A minibinder for a Rhodovulum host-attachment protein

The target, the protein required for attachment to host cells from Rhodovulum sp. ES.010, is shown whole or as one domain: MEPGRLWALAMNTTRARILRDVAAPGPPELVMRAEHRRLQGLVGAAAQPPAIAEADPLAADRRDFVVQVIQLLETHRLASDFDRLALFAAPALLGELRAGMPARLDATVVARVPRTLVEMPGDALLDAMRSELDV

The starting design is a 91-residue minibinder: MLSEEKIEEYVKKVKEIKKQLKKLNIENNTSALILIYLAFIIKESKGKPLTKEEFKNLAKKLKEKSKYFKIELDEDTINKIYEIVEKVFFK

Here is the predicted structure of the unmutated complex.
Amino acid sequence: MEPGRLWALAMNTTRARILRDVAAPGPPELVMRAEHRRLQGLVGAAAQPPAIAEADPLAADRRDFVVQVIQLLETHRLASDFDRLALFAAPALLGELRAGMPARLDATVVARVPRTLVEMPGDALLDAMRSELDV
Amino acid sequence: MLSEEKIEEYVKKVKEIKKQLKKLNIENNTSALILIYLAFIIKESKGKPLTKEEFKNLAKKLKEKSKYFKIELDEDTINKIYEIVEKVFFK
């Protein structure tokens, strides 16, 4: 039995980080970084018009981003790269992830942690993930 | 859309492909795995193998359409992936 095939997703509405083997000794390897550059541009503009930031015009873009992140995870599941998955995102995103995941991908999820960790520096991110997962 | 039978076939075949990708140190490369999965889906839809040129065009289209992450596969690597895919998927 392969003991150390636990992967983790840390995500917010504009960034996703997928880390491999977070339960294994040593630093995990970052598998993929994804960014929704259009929304990041709006947030970083300093003058953020409320109408542009409204959920309805950006909801389709966010859903497309969530769908793409799910596809990245499913690609690796089909390649047998992990057998357990931990999710770190705000409660609303955890709900969207659950709604969009294929059943067999959802079955790998062993933890849904309602914390937004994706912007943490690498060492702090890993420490927080391992603490939440008791690994 | 793949049937459960075809998904199981893919899972078995991609394990073999990954053994060969390990020699290239790309067995966990997301870009390579996406390209390989798309090649399998297209082969199943067409009912026949992809040519090398079709596979290279697929890689080009994947790079152009990626919105959220950068596809980082140079042409030499794409050619090597095709040879593996041809051997496992198309023969």
């Amino acid at each position: 039995m392969e003991p150390g095939r636990l992967w983790a997703l840390a995500m917010n509405t504009t960034r996703a980080r997928i880390l491999r083997d977070v339960a294994a000794p040593g630093p995990p390897e970052l598998v993929m970084r994804a960014e929704h550059r259009r929304l990041q541009g709006l947030v970083g503009a300093a003058a953020q018009p409320p109408a542009i930031a409204e959920a309805d015009p950006l909801a389709a873009d966010r859903r497309d981003f969530v769908v793409q992140v799910i596809q990245l995870l499913e690609t690796h599941r089909l390649a047998s790269d992990f057998d357990r998955l931990a999710l770190f995102a705000a409660p609303a995103l955890l709900g969207e992830l659950r709604a969009g995941m294929p059943a067999r991908l959802d079955a790998t999820v062993v933890a849904r942690v309602p914390r937004t960790l994706v912007e943490m520096p690498g060492d702090a991110l890993l420490d927080a993930m391992r603490s939440e997962l008791d690994v | 859309m793949l049937s459960e039978e075809k998904i199981e076939e893919y899972v078995k075949k991609v394990k073999e492909i990954k053994k060969q990708l390990k020699k290239l140190n790309i067995e966990n490369n997301t870009s390579a795995l996406i390209l390989i999965y798309l090649a399998f889906i297209i082969k199943e839809s067409k009912g026949k193998p992809l040519t090398k040129e079709e596979f290279k065009n697929l890689a080009k289209k994947l790079k152009e359409k990626s919105k959220y992450f950068k596809i980082e596969l140079d042409e030499d690597t794409i050619n090597k992936i095709y040879e593996i895919v041809e051997k496992v998927f198309f023969k």

The site centers on a target helix bearing D64, F65, Q68, L72, T75, H76, L78 and A79, beside a strand containing M32. From the binder's first helix, Y10 and V11 rest on L78, K18 pairs with D81 and hydrogen-bonds to the A79 backbone, and E4 pairs with R104. From its second helix, T30 meets M32 and H76, L33 meets A79, I34 meets T75 and Y37 meets L78. A binder loop, K67 through F69, lies across the target's strand and helix.

All structures and outcomes here are computed, so each verdict reflects a prediction of the interface and not an experiment. Every round mutates the working design, the best binder so far, and is judged against it.

Round 1 makes V11→L + L33→Y + F69→K, and predicted affinity falls sharply. The model finds no reliable placement for the binder. The original residues make nonpolar contacts with the target's L78, A79, M32 and L72. Tyrosine may crowd A79, and lysine brings a charge to the M32 and L72 patch, but the effects cannot be separated.

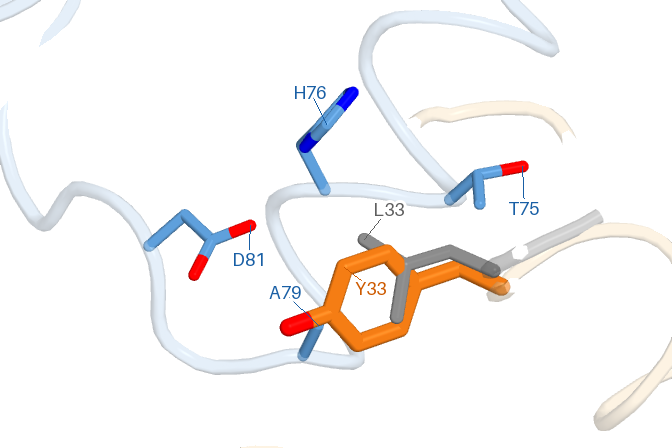
L33→Y overlaid on the earlier pose near target T75, H76, A79 and D81, with the old side chain gray, the new one orange and target residues blue. Dashes in these pictures mark polar contacts in a single prediction; the text follows the consensus of the predictions, so the two can differ.

In round 2, Y10→H + V14→M + K18→Y is computed to be strongly unfavorable. No convincing complex forms. Tyrosine cannot reproduce the salt bridge from K18 to target D81, histidine offers L78 less nonpolar surface, and methionine adds length where V14 only grazes the target.

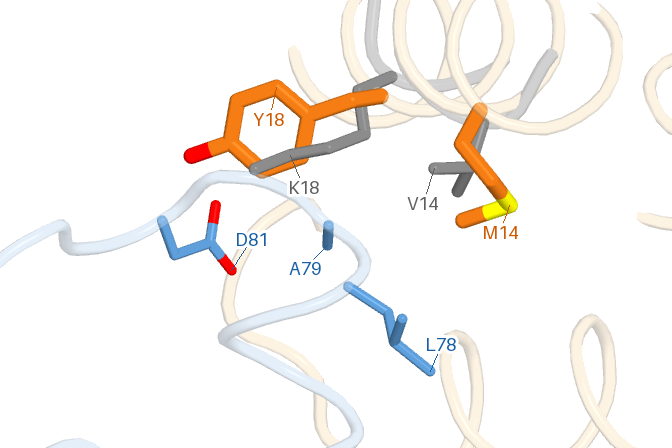
K18→Y and V14→M overlaid on the earlier pose, with target L78, A79 and D81.

Round 3, K18→P + Y37→A + F69→M, gives a much poorer predicted binder. Its position on the target is uncertain. Proline gives up the bonds to target D81 and A79 and, lacking a backbone NH, may disrupt the first helix. The rings that lay against L78 and L72 also disappear.

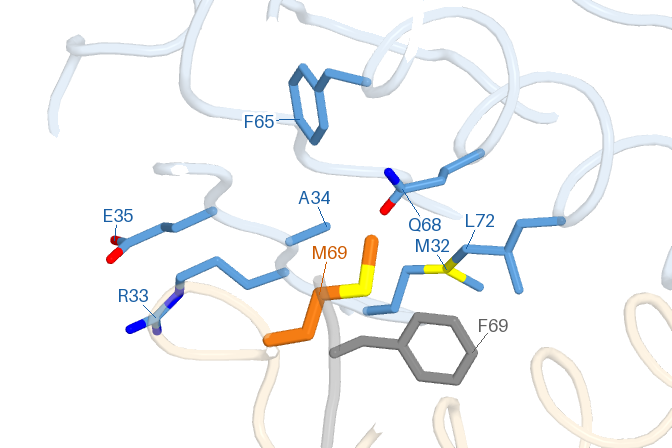
F69→M among target M32, R33, A34, E35, F65, Q68 and L72.

With Y37→V + Y68→F + F69→L in round 4, predicted affinity drops steeply. These mutations look conservative, yet the model cannot settle on a pose. Phenylalanine lacks the hydroxyl with which Y68 can hydrogen-bond to target D64, and the other positions shrink. Which change matters is unresolved.

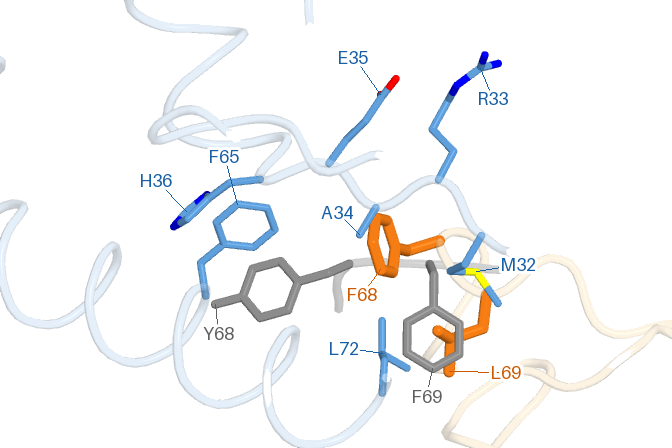
Y68→F and F69→L overlaid on the earlier pose, with target M32, R33 through H36, F65 and L72.

Round 5 introduces E4→D + Y10→I + K18→E, which is computed to be very unfavorable. There is no dependable structure to inspect, but charge offers a likely explanation: glutamate would face target D81 where a lysine attracted it. The shorter aspartate may also struggle to reach R104.

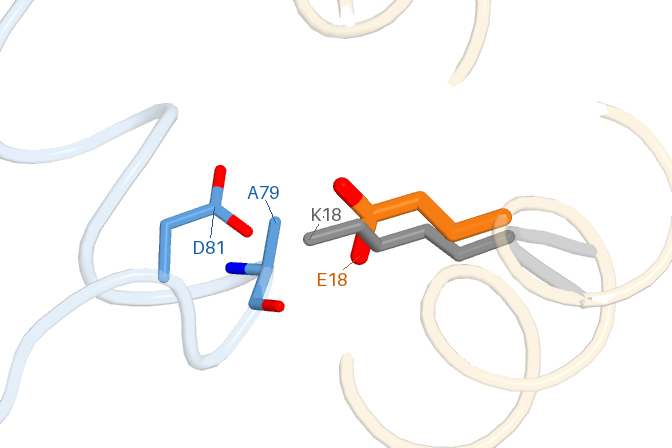
K18→E overlaid on the earlier pose, beside target A79 and D81.

The round 6 variant, K18→V + Y37→E + Y68→Q, is a far poorer predicted binder. It docks without confidence. Valine has neither the reach nor the charge to engage target D81, glutamate puts an acid near nonpolar L78, and glutamine drops the ring that packed on F65.

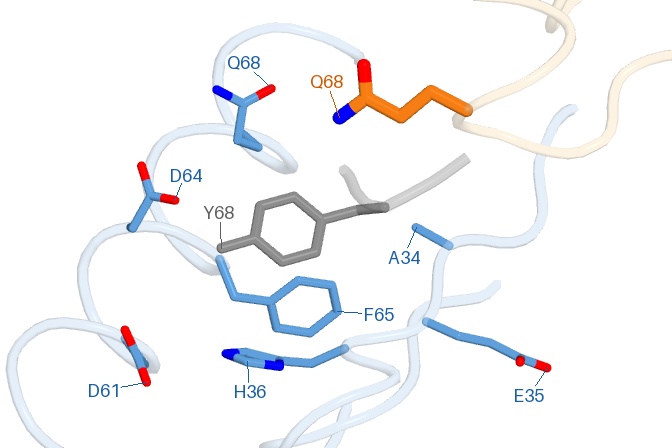
Y68→Q overlaid on the earlier pose, with target A34, E35, H36, D61, D64, F65 and Q68.

In round 7, T30→Q + I34→V + F69→W lowers predicted affinity by a wide margin. The resulting pose cannot be trusted. T30 both packs against and hydrogen-bonds to target H76, a close fit that a longer glutamine may overshoot. Valine also trims the side chain facing T75, while tryptophan needs more room near M32.

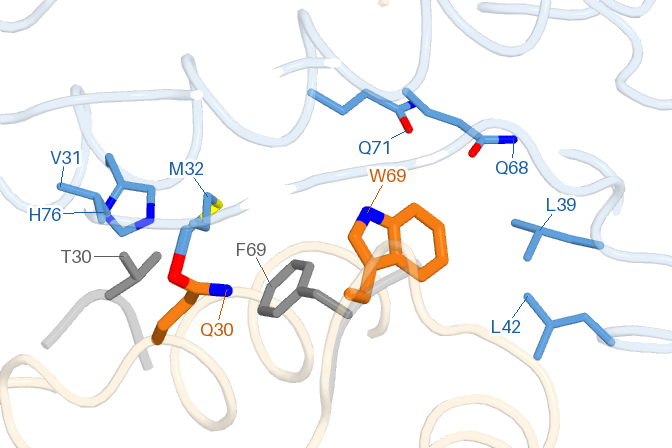
F69→W and T30→Q with target V31, M32, L39, L42, Q68, Q71 and H76.

Round 8 brings K18→Y + T30→N + Y68→V, and the result is computed to be highly unfavorable. No clear binding mode emerges. All three original residues hydrogen-bond to the target, at A79, H76 and D64 respectively, so several anchors are disturbed together. Asparagine stays polar but lacks threonine's branched shape.

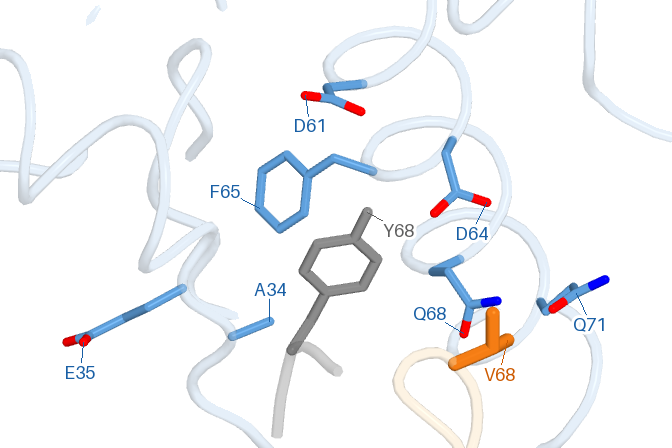
Y68→V overlaid on the earlier pose, with target A34, E35, D61, D64, F65, Q68 and Q71.

For round 9, T30→V + K67→Q + Y68→F, predicted affinity falls a long way. Shapes change little, but the model fails to place the binder reliably. Valine removes the hydroxyl facing target H76, and the loop mutations remove the charge and hydroxyl facing D64. This suggests that shape alone is insufficient here.

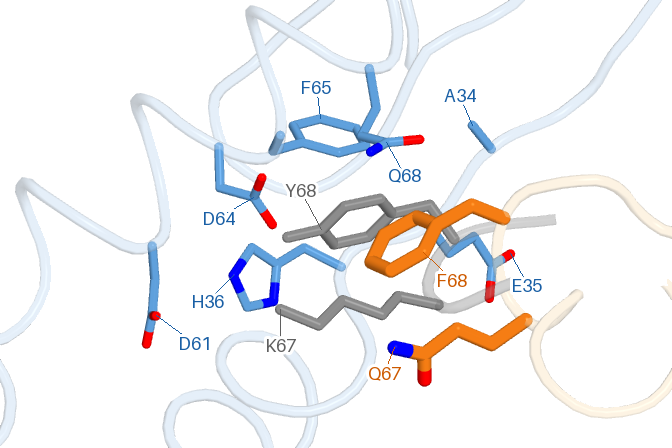
Y68→F and K67→Q overlaid on the earlier pose, with target A34, E35, H36, D61, D64, F65 and Q68.

Round 10, N28→A + F40→W + Y68→L, leaves predicted affinity about level, and the working design stays. The binder shifts, and L68 only brushes the target's R33 and R37. Binder K67 loses D64 and I34 leaves T75, while V14 gains A79. Neither A28 nor W40 makes a lasting contact. The contacts do not explain why these losses cost so little, but they show that Y68 is not always indispensable.

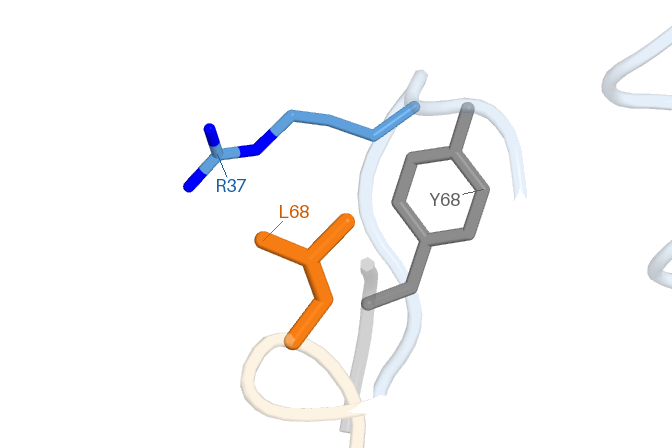
Y68→L near target R37, with the old binder overlaid on the new pose.

In round 11, L33→N + I34→L + F69→W yields a poorer predicted binder. Tryptophan adds the target's L30 to the contacts with M32 and L72, and binder V14, T30 and Y37 gain packing. However, N33 trades A79 for H76, L34 only skims the target helix, and K18 loses its hydrogen bond to the A79 backbone. The weakened hold around A79 may outweigh the gains.

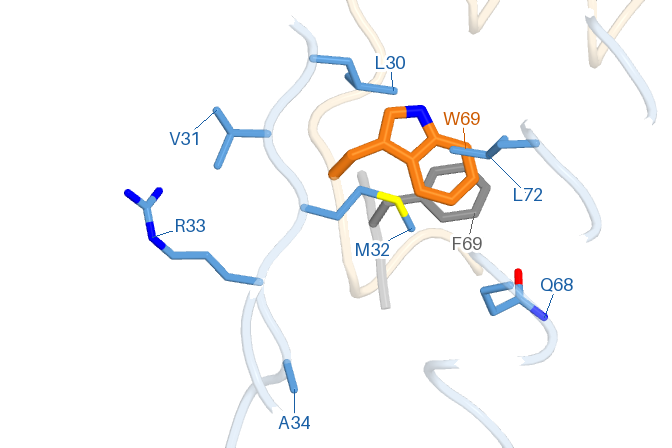
F69→W with target L30 through A34, Q68 and L72.

Round 12 makes I34→L + Y37→Q + F89→L, and predicted affinity rises. All three mutations enter the working design. Where Y37 packed on target L78, Q37 hydrogen-bonds to Q71 and T75, and L34 packs on Q71 instead of T75. Position 89 has no steady contact before or after. An amide matched to polar groups on the target helix is a plausible source of the gain, though it is not tested alone.

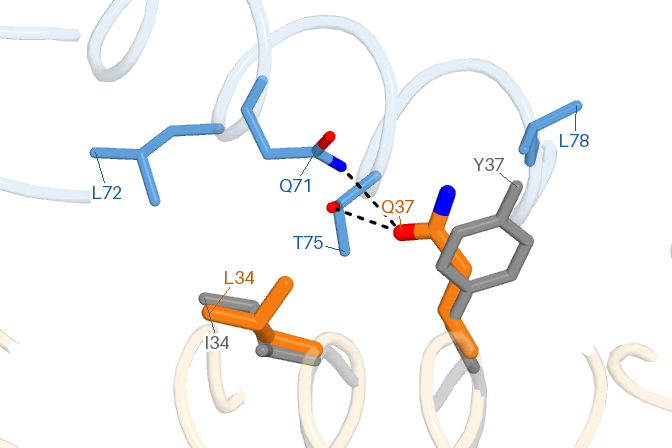
Y37→Q and I34→L with target Q71, L72, T75 and L78.

Round 13, I7→S + L33→K + Q37→H, is computed to be strongly unfavorable. The complex becomes poorly defined. Lysine puts a charge where leucine covered target A79, and a rigid histidine may miss glutamine's hydrogen bonds to Q71 and T75. I7 had only a marginal contact with L78.

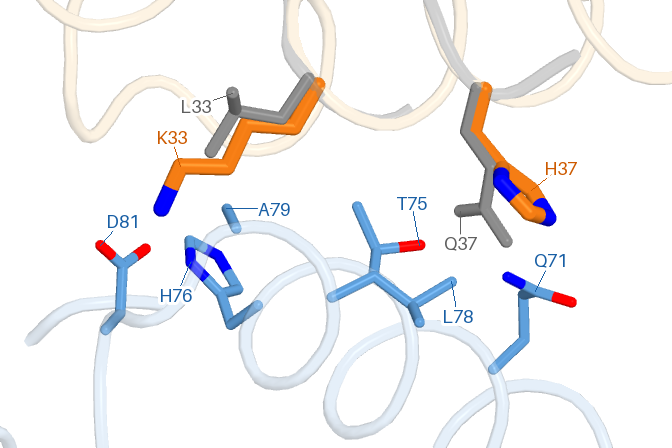
Q37→H and L33→K overlaid on the earlier pose, with target Q71, T75, H76, L78, A79 and D81.

With V11→K + L34→I + F69→L, round 14 produces a better predicted binder, which becomes the working design. The pose shifts. The restored I34 and the smaller L69 both pack on target L72, with position 69 giving up M32 and A34. K11 keeps the L78 contact despite a like charge nearby at R77.

Elsewhere, binder N28 packs on target P27 and makes a backbone hydrogen bond to R20, which T30 now also hydrogen-bonds to. In exchange, T30 leaves M32, Q37 loses its bond to Q71, and Y68 loses its backbone bond to E35. The gain may lie in this overall reseating, since F69→L also appeared in the unfavorable round 4.

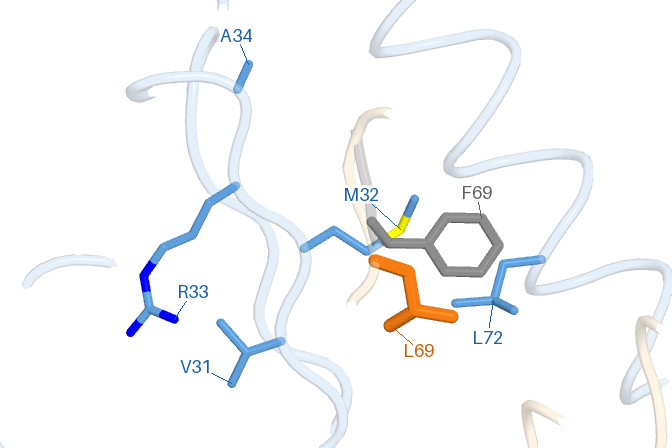
F69→L with target V31, M32, R33, A34 and L72.

In round 15, E4→W + K11→Y + V14→F sends predicted affinity far down. The model offers no credible arrangement. Tryptophan removes the salt bridge to target R104, and the other new rings may be too bulky where the first helix lies against L78 and A79.

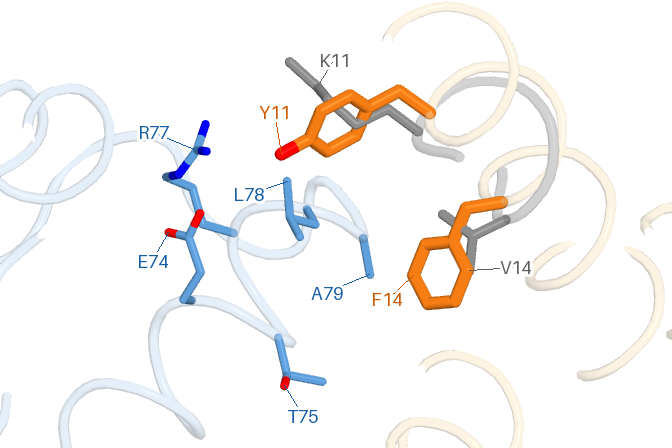
K11→Y and V14→F overlaid on the earlier pose, with target E74, T75, R77, L78 and A79.

Round 16 tries T30→I + Q37→M + L69→A, a combination computed to be very unfavorable. Docking is again uncertain. The nonpolar side chains at 30 and 37 cannot make the hydrogen bonds to target R20, H76 and T75, and alanine probably falls short of L72.

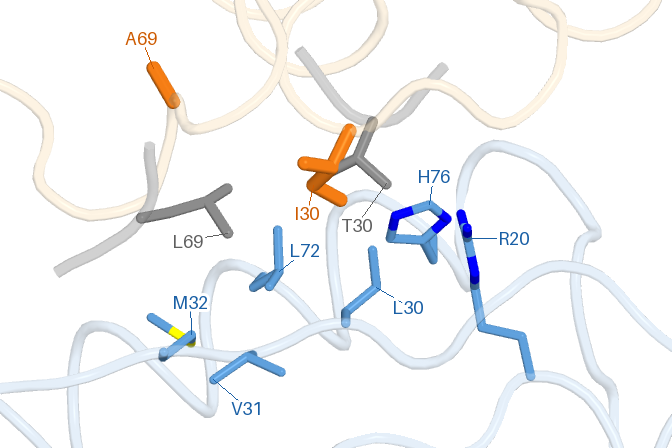
T30→I and L69→A overlaid on the earlier pose, with target R20, L30, V31, M32, L72 and H76.

After K11→S + N28→L + I34→A in round 17, predicted affinity falls. Serine removes the like charge near target R77 and hydrogen-bonds to the L78 backbone, while binder K15 gains S80 and Y68 regains its bond to E35. But L28 and T30 both let go of R20, the P27 contact vanishes, and the binder's A34 no longer reaches L72. Those losses seem to dominate.

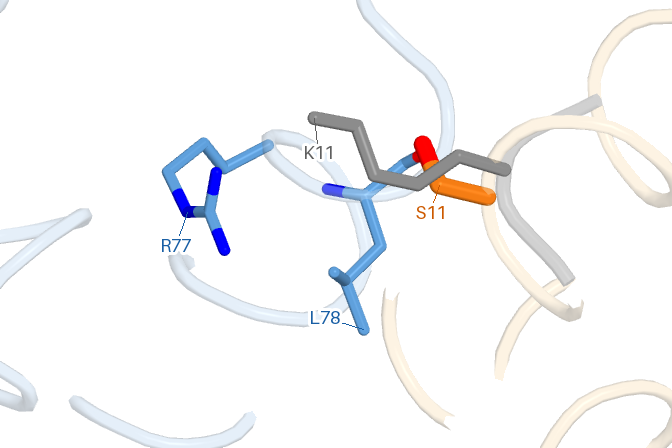
K11→S beside target R77 and L78.

Round 18, Q37→K + K67→R + Y68→H, gives a much poorer predicted binder. The binder moves, and none of the new residues holds a steady contact. The bonds to target T75, D64 and the R33 backbone are gone, although arginine preserves the charge at 67. Binder N28, T30 and L33 also lose contacts, so the disruption spreads well beyond the mutations.

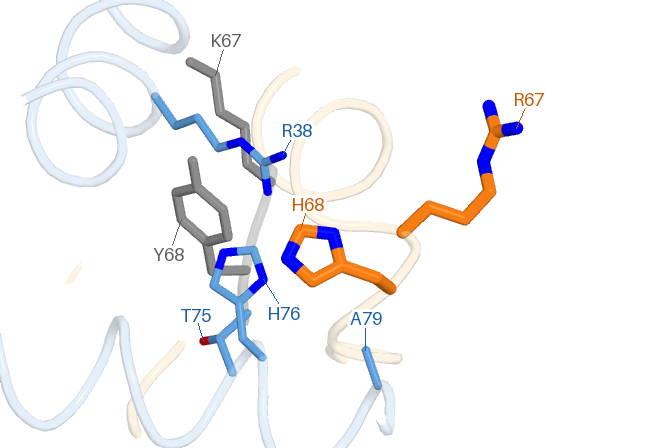
Y68→H and K67→R with target R38, T75, H76 and A79, the old binder overlaid on the new pose.

In round 19, E4→Q + K18→E + Y68→A is computed to be highly unfavorable. No well-defined complex remains. The mutations neutralize the partner of target R104, reverse the charge facing D81, and remove the ring lying between the strand at M32 and the helix at F65.

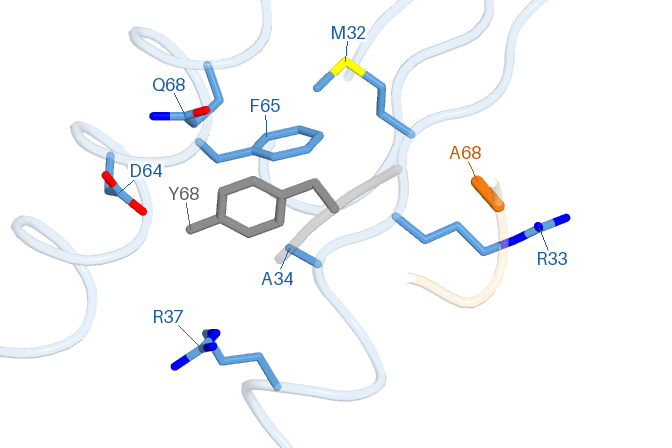
Y68→A overlaid on the earlier pose, with target M32, R33, A34, R37, D64, F65 and Q68.

The best design overall is the one from round 14. It carries V11→K + Y37→Q + F69→L + F89→L relative to the start and is a far better predicted binder, with a confidently modelled interface.

Its sequence is: MLSEEKIEEYKKKVKEIKKQLKKLNIENNTSALILIQLAFIIKESKGKPLTKEEFKNLAKKLKEKSKYLKIELDEDTINKIYEIVEKVLFK

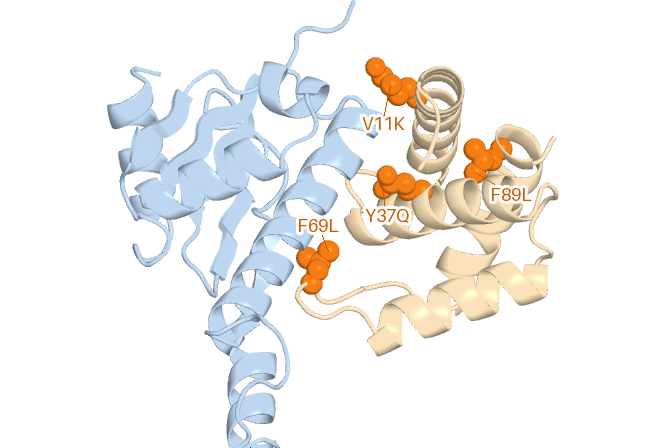
The final complex, with the target pale blue, the binder pale orange and side chains that differ from the start as orange spheres.

Because mutations always come in groups, the preferences of this target are inferences. The predictions favor a nonpolar center of moderate size: binder I34 and L69 on target L72, L33 on H76 and A79, and V14 on A79, with Y10 and K11 against L78. Around it they favor well-placed hydrogen bonds, from N28 and T30 to target R20, from T30 to H76, and from Q37 to T75. Tyrosine at 68 is the best-supported way to span the target's strand and D64, although one variant with leucine holds level in a shifted pose.

At the rim, the predictions favor complementary charges: binder K18 for target D81, E4 for R104 and K67 for D64. Every variant that replaces K18 or T30 is computed to be far worse. They also argue against an acid facing D81, large rings or charged groups at positions 14 and 33 over A79, where those were tried, and removing the polar groups at 30 and 37 in exchange for nonpolar ones.